User: What surface of the target does this binder cover? The target is an Smr domain-containing protein from Chloroflexota, possibly just one domain of it, and the design is a 78-residue minibinder.

Target: MAENLTLDLHQVRHEEAEILVDRFINENWGKNLYFQIITGNSEIMKNIVIQKLDLYELEFSVGDKWNPNNSGYITVLI

Starting binder: NLAFFLADMEGMSRRERRQVRFLIMRYEAIERSVDDPEEREFYRRNVIRQYRKGNMTRRQFRFFMDFLQEVEEAAEQQ

Co-folded model of the target and the binder:
Amino acid sequence: MAENLTLDLHQVRHEEAEILVDRFINENWGKNLYFQIITGNSEIMKNIVIQKLDLYELEFSVGDKWNPNNSGYITVLI
Amino acid sequence: NLAFFLADMEGMSRRERRQVRFLIMRYEAIERSVDDPEEREFYRRNVIRQYRKGNMTRRQFRFFMDFLQEVEEAAEQQ
């Protein structure tokens, strides 16, 4: 359902992004829903998020192939 | 420290191992929050909420509440 399923990290400082991703996962753990983390086009931000999700061993994909204009977000199952 | 959680990993299902990994990540996030009172308060509230929702055992809840107190006390001694 359309609850707050999105974490917006574009324009967020990289150090703060790790903190926010941890909070987001902790808030939503066990819901079995797809969430989106918006990284923007920053390769550095994407890698920060991917490394964090790998540590949680969560399933994720980069981008959305139904949106050809944007690979600036990551879809994760939490 | 983390030995409490690691001793629980042997003989676990894949779902249970992901849960343990999540608990380890929460532990590390709390440990990093020693100089951030707002971050500590977030995790305190989250731990209570998750316990009330049935998402952690009583033993895990006690562990995290005690650990949060230890980090709080360490922060005050600096």

Model: It covers two helical patches and their adjoining loops. One presents the target's D22, R23, N26 and E27, followed by W29 in a loop. The other presents K52, L55 and Y56, followed by E57. The binder meets them with its first and second helices. Every structure and outcome here is a computed view of the interface, not a laboratory measurement.

User: The binder's Y43, in helix 2, rests against the target's N26. What is the impact of Y43->K on binding strength?

Model: Predicted binding strength falls sharply, and the mutant has no reliable bound pose. Lysine probably cannot replace the broad ring, and its charge may be unwelcome near the target's R23.

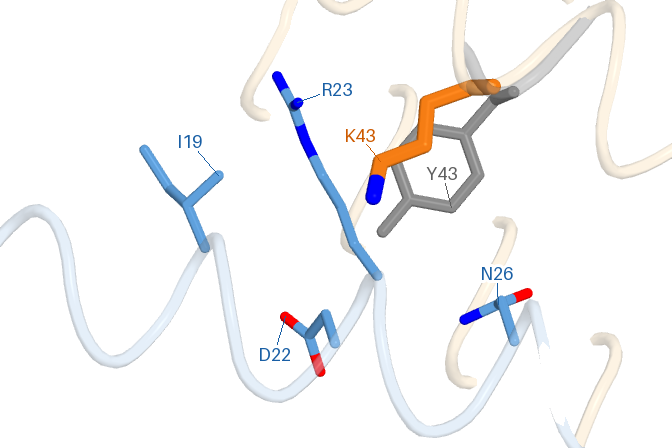
Y43->K overlaid on the earlier pose near the target's D22, R23 and N26, with the old side chain gray, the new one orange and target residues blue. Each close-up shows one of several predicted models, with close polar atoms joined by dashes; the text counts only contacts that most of the models share.

User: F22, in the binder's helix 1, touches the target's N26, W29 and Y56. Is the F22->L mutant going to bind worse?

Model: No, it is predicted to bind better and becomes the running best. Leucine keeps the target's W29 and Y56 but leaves N26. The binder's R17 gains a salt bridge to the target's E57, and its R18 reaches E57 and L58. A smaller hydrophobic side chain may let the helix settle toward that loop.

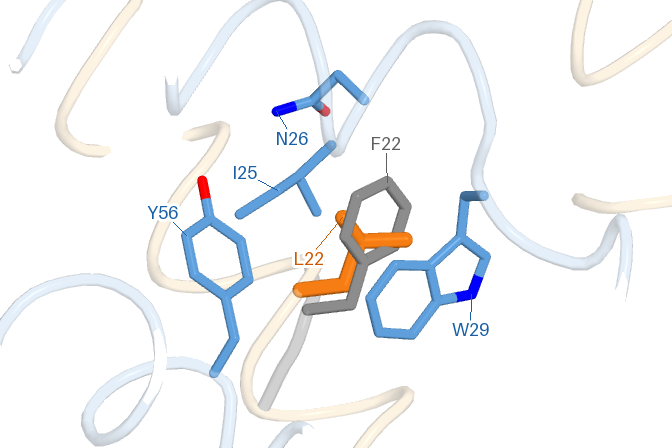
F22->L beside the target's I25, N26, W29 and Y56.

User: The binder's loop residue N55 only grazes the target's W29. Gain, loss or no change from N55->W?

Model: A large predicted loss. Tryptophan also just grazes W29, while the binder's L22 loses the target's Y56. The bulky ring may disturb the loop, though the contacts hardly explain so large a drop.

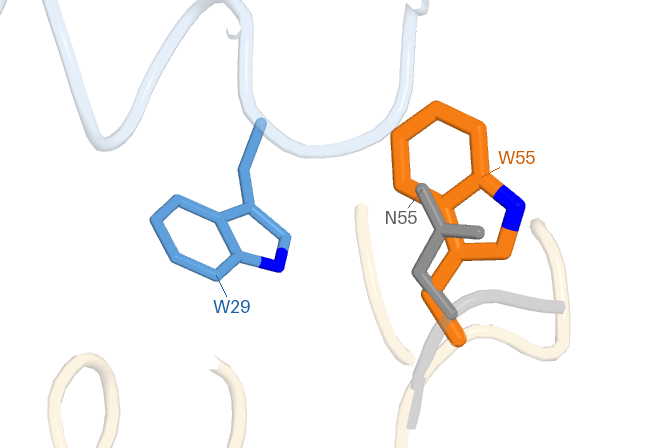
N55->W near the target's W29.

User: R26, in the binder's helix 1, hydrogen-bonds to the target's N26. Does R26->L weaken or strengthen binding?

Model: It weakens predicted binding. Leucine cannot make that bond and scarcely reaches N26. The binder's N46 gains a hydrogen bond to N26, but its R17 loses the target's E57 and its R18 loses L58. Those combined losses may outweigh the gain.

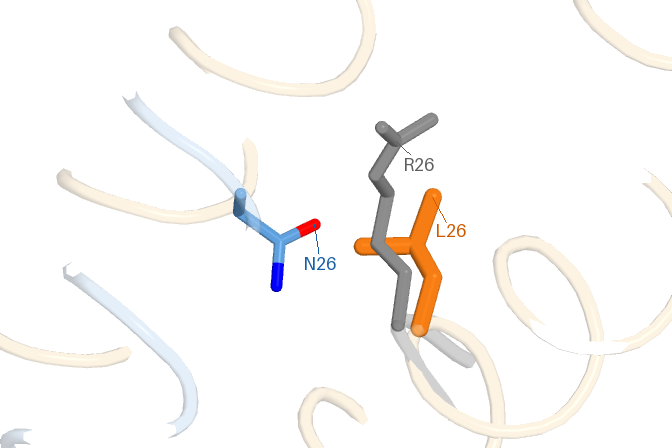
R26->L beside the target's N26.

User: The binder's L22 touches the target's W29 and Y56, its R26 bonds to N26, and its Q50, in helix 2, bonds to that residue's backbone. How does L22->F + R26->V + Q50->L affect binding strength?

Model: Predicted strength is about the same, so the running best stays. Phenylalanine regains the target's N26, while valine and leucine only brush it. The binder's R17 salt bridge and Y43 contact go, but its F42 and N46 add contacts with N26, and its R21 reaches the target's L55. These changes may offset each other, so the R26 bond seems dispensable in some settings.

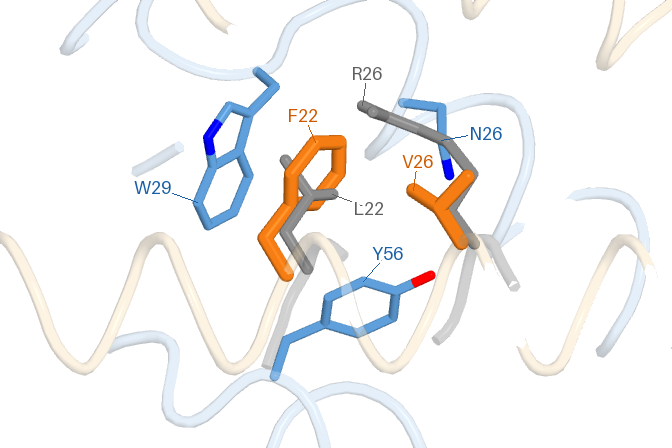
L22->F and R26->V among the target's N26, W29 and Y56.

User: R32, in the binder's helix 1, pairs with the target's D22 but lies near its positive K52. In helix 2, E39 pairs with the target's R23 and Y43 touches N26. Will R32->H + E39->R + Y43->Q bind worse?

Model: Yes, far worse in the prediction, with no dependable pose. The mutant gives up the charged partners of D22 and R23, sets an arginine opposite R23 and removes the tyrosine ring. Any of these could contribute.

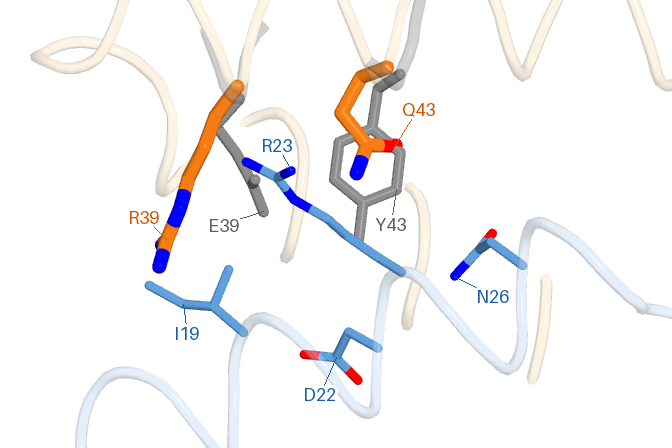
E39->R and Y43->Q overlaid on the earlier pose near the target's I19, D22, R23 and N26.

User: R21, in the binder's helix 1, lies against the target's Y56 and E57. Is R21->N a gain, a loss or no change?

Model: Essentially no predicted change, and it is not carried forward. Asparagine keeps Y56 and hydrogen-bonds to E57. The binder's R18 trades the target's L58 for a bond to the E57 backbone and a salt bridge with E59. Position 21 apparently can manage without a positive charge.

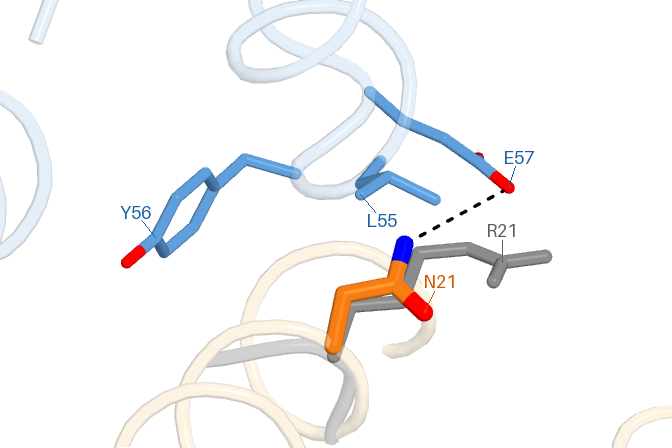
R21->N beside the target's L55, Y56 and E57.

User: F42, in the binder's helix 2, sits against the target's R23 and E27. Does F42->Y strengthen or weaken binding?

Model: It weakens binding in the prediction. Tyrosine keeps R23 and hydrogen-bonds to its backbone, but loses E27. The binder's R18 also trades the target's L58 for a bond to the E57 backbone. Fitting the hydroxyl may shift the ring, so an added hydrogen bond need not help.

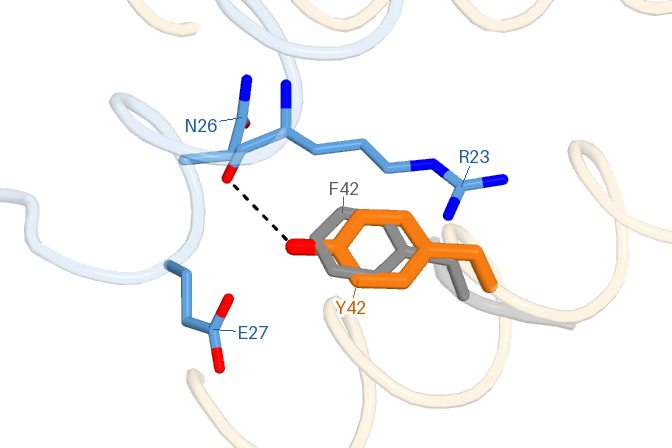
F42->Y beside the target's R23, N26 and E27.

User: The binder's Q19, in helix 1, hydrogen-bonds to the target's W29, its R32 pairs with D22, and its K53, in helix 2, skims K31. What does Q19->M + R32->I + K53->M do to binding strength?

Model: Predicted strength drops steeply, and no convincing complex forms. These hydrophobic replacements cannot supply the W29 bond or the D22 salt bridge. That may matter, but no single mutation can be blamed.

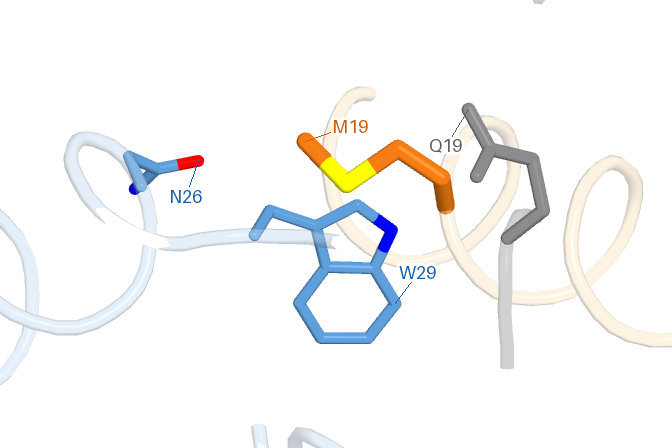
Q19->M near the target's N26 and W29.

User: In the binder, helix 1's R18 touches the target's W29, E57 and L58, R21 touches Y56 and E57, and Y43 touches N26. Is R18->I + R21->K + Y43->R going to bind worse?

Model: Yes, it is expected to bind much worse, and its placement is uncertain. Putting a positive residue at 43 is a plausible cause, since lysine there is damaging alone. Isoleucine at 18 may add to the cost.

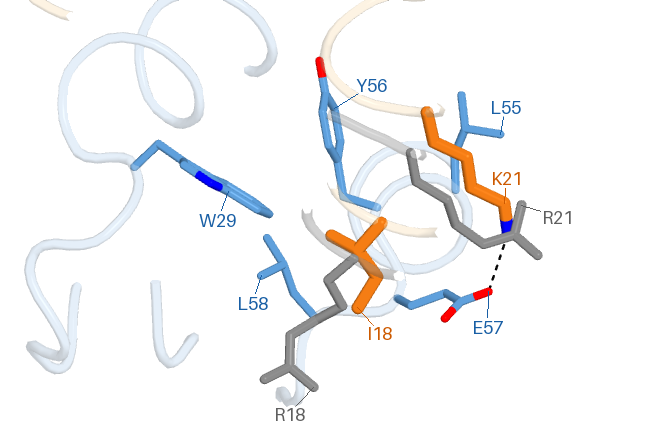
R18->I and R21->K near the target's W29, Y56, E57 and L58.

User: The binder's E38, in helix 2, brushes the target's R23, its E39 pairs with R23, and its Q50 bonds to the N26 backbone. Gain, loss or no change from E38->K + E39->Q + Q50->R?

Model: A heavy predicted loss, without a trustworthy pose. Both acids near the target's R23 disappear and positive charge arrives, so repulsion is a reasonable guess. The share due to Q50->R is unknown.

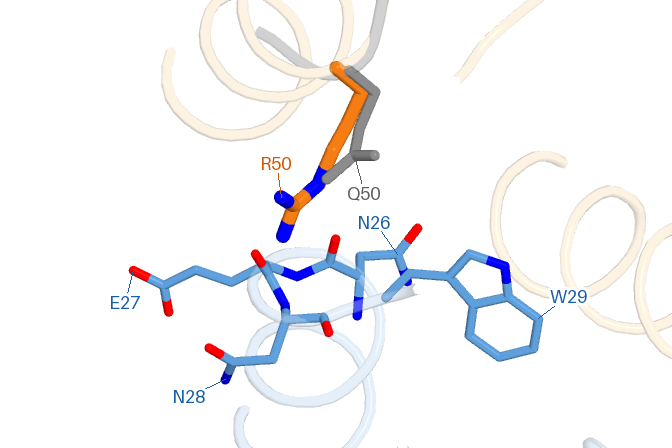
Q50->R overlaid on the earlier pose near the target's N26, E27, N28 and W29.

User: Along the binder's helix 2, E39 pairs with the target's R23, F42 covers R23 and E27, and R49 grazes E27. Does E39->V + F42->Q + R49->N weaken or strengthen binding?

Model: It greatly weakens predicted binding, leaving no settled pose. The target's R23 loses both a charge partner and an aromatic neighbor, which may be too much at once.

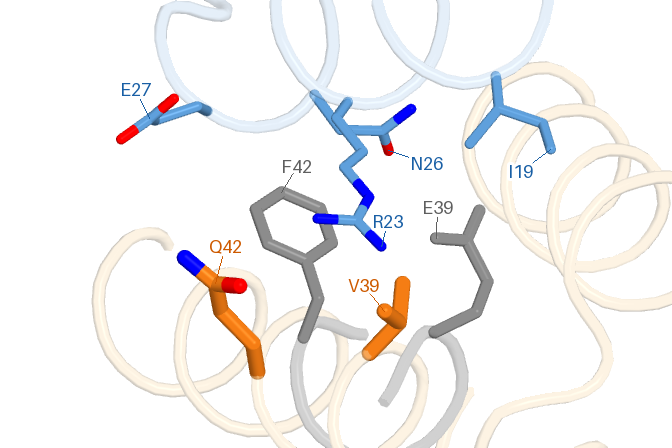
F42->Q and E39->V overlaid on the earlier pose near the target's I19, R23, N26 and E27.

User: The binder's R17, in helix 1, pairs with the target's E57, its R18 touches W29, E57 and L58, and its E39 pairs with R23. What is the impact of R17->G + R18->I + E39->F?

Model: Computed binding strength decreases greatly, and the binder finds no clear position. Charge pairing is removed at both ends of the site, and glycine may loosen helix 1. These effects cannot be separated.

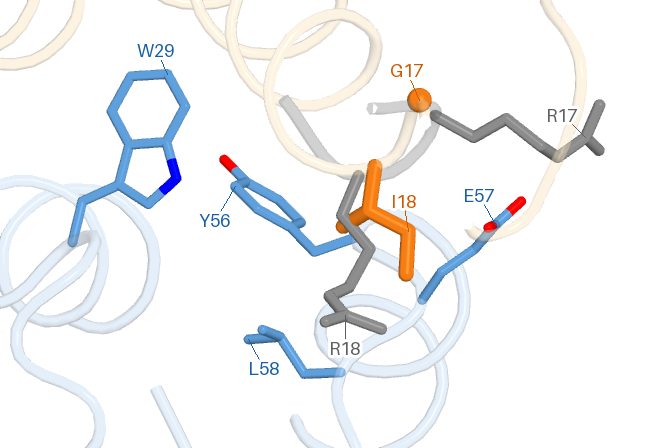
R18->I and R17->G near the target's W29, Y56, E57 and L58.

User: The binder's R32 pairs with the target's D22, its E39 with R23, and its Q50 bonds to the N26 backbone. Would R32->M + E39->P + Q50->R bind worse?

Model: Yes, far worse by prediction, with no credible pose. Neither methionine nor proline can form a salt bridge, and proline may also distort helix 2.

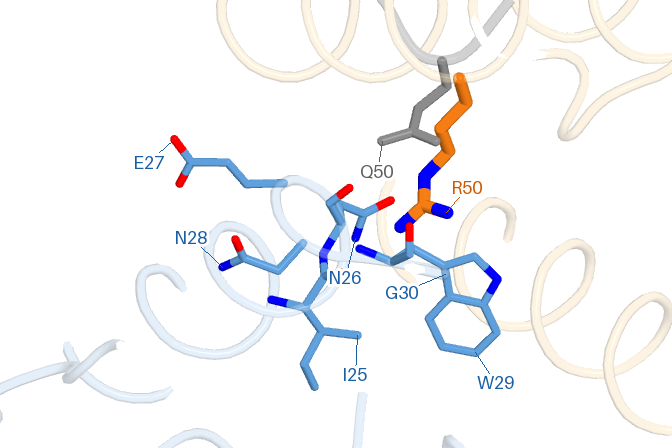
Q50->R overlaid on the earlier pose near the target's N26, E27 and W29.

User: The binder's R18 touches the target's W29, E57 and L58, its Q19 bonds to W29, and its R21 touches Y56 and E57. Gain, loss or no change from R18->H + Q19->R + R21->K?

Model: A large predicted loss. Histidine keeps W29 and E57 and bonds to the E57 backbone, but drops L58. Arginine at 19 hardly meets W29. Lysine leaves Y56 and pairs with E57, while the binder's R17 loses that pairing. Poorer contact with the target's aromatic rings may be responsible, though no mutation is isolated.

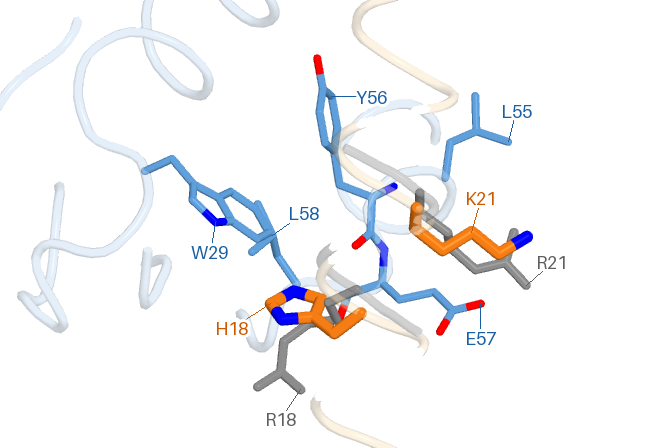
R18->H and R21->K beside the target's W29, Y56, E57 and L58.

User: The binder's R18 touches the target's W29, E57 and L58, its E39 pairs with R23, and its F67, in helix 3, has no lasting target contact. Does R18->Q + E39->T + F67->Q weaken or strengthen binding?

Model: It strengthens predicted binding and becomes the running best. Glutamine at 18 keeps W29 and E57 and bonds to the E57 backbone. Threonine only brushes the target's I19 and R23, but the binder's E38 takes over the R23 salt bridge and its F42 adds contact with N26. Position 67 stays off the interface. The handover may explain why E39 can go, but the credit belongs to the whole set.

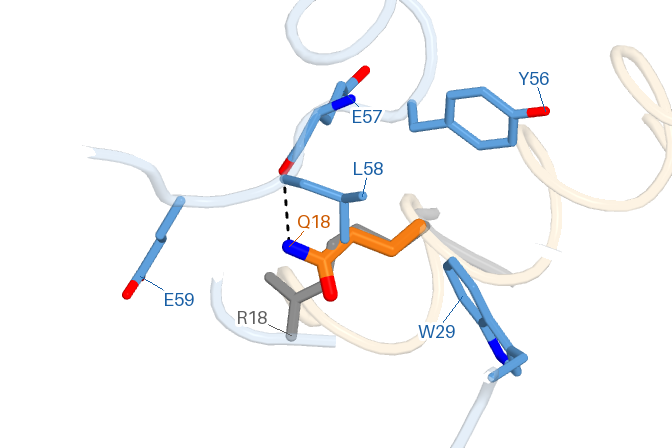
R18->Q beside the target's W29, Y56, E57, L58 and E59.

User: Which design is best overall?

Model: That mutant, which carries R18->Q + F22->L + E39->T + F67->Q. It is predicted to bind far better than the start, with a confidently modelled interface.

Final binder: NLAFFLADMEGMSRRERQQVRLLIMRYEAIERSVDDPETREFYRRNVIRQYRKGNMTRRQFRFFMDQLQEVEEAAEQQ

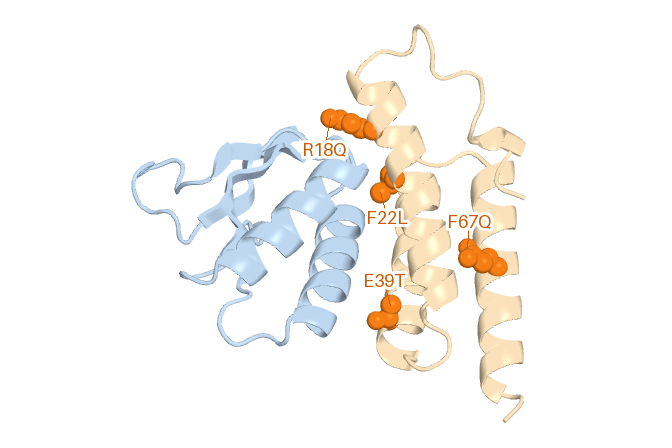
The final complex, with the target pale blue, the binder pale orange and side chains that differ from the start as orange spheres.

User: What does this target want from a binder?

Model: On the binder's helix 1, the predictions favor leucine at 22 against the target's N26 and W29, and methionine at 25 against K52, L55 and Y56, though 25 is never varied. Glutamines at 18 and 19 engage the target's W29, arginines at 14 and 17 pair with its E59 and E57, and arginine at 26 bonds to N26. Position 21 accepts arginine or asparagine.

On helix 2, they favor phenylalanine at 42 and tyrosine at 43 over the target's R23 and N26, asparagine at 46 bonding to the N26 backbone, and an acid at 38 or 39 for R23.

They disfavor the single mutations Y43->K, F42->Y, R26->L and N55->W. Less certainly, since the evidence comes from combinations, they argue against positive charge facing the target's R23, replacing the binder's Q19 or R32, and stripping several polar contacts at once.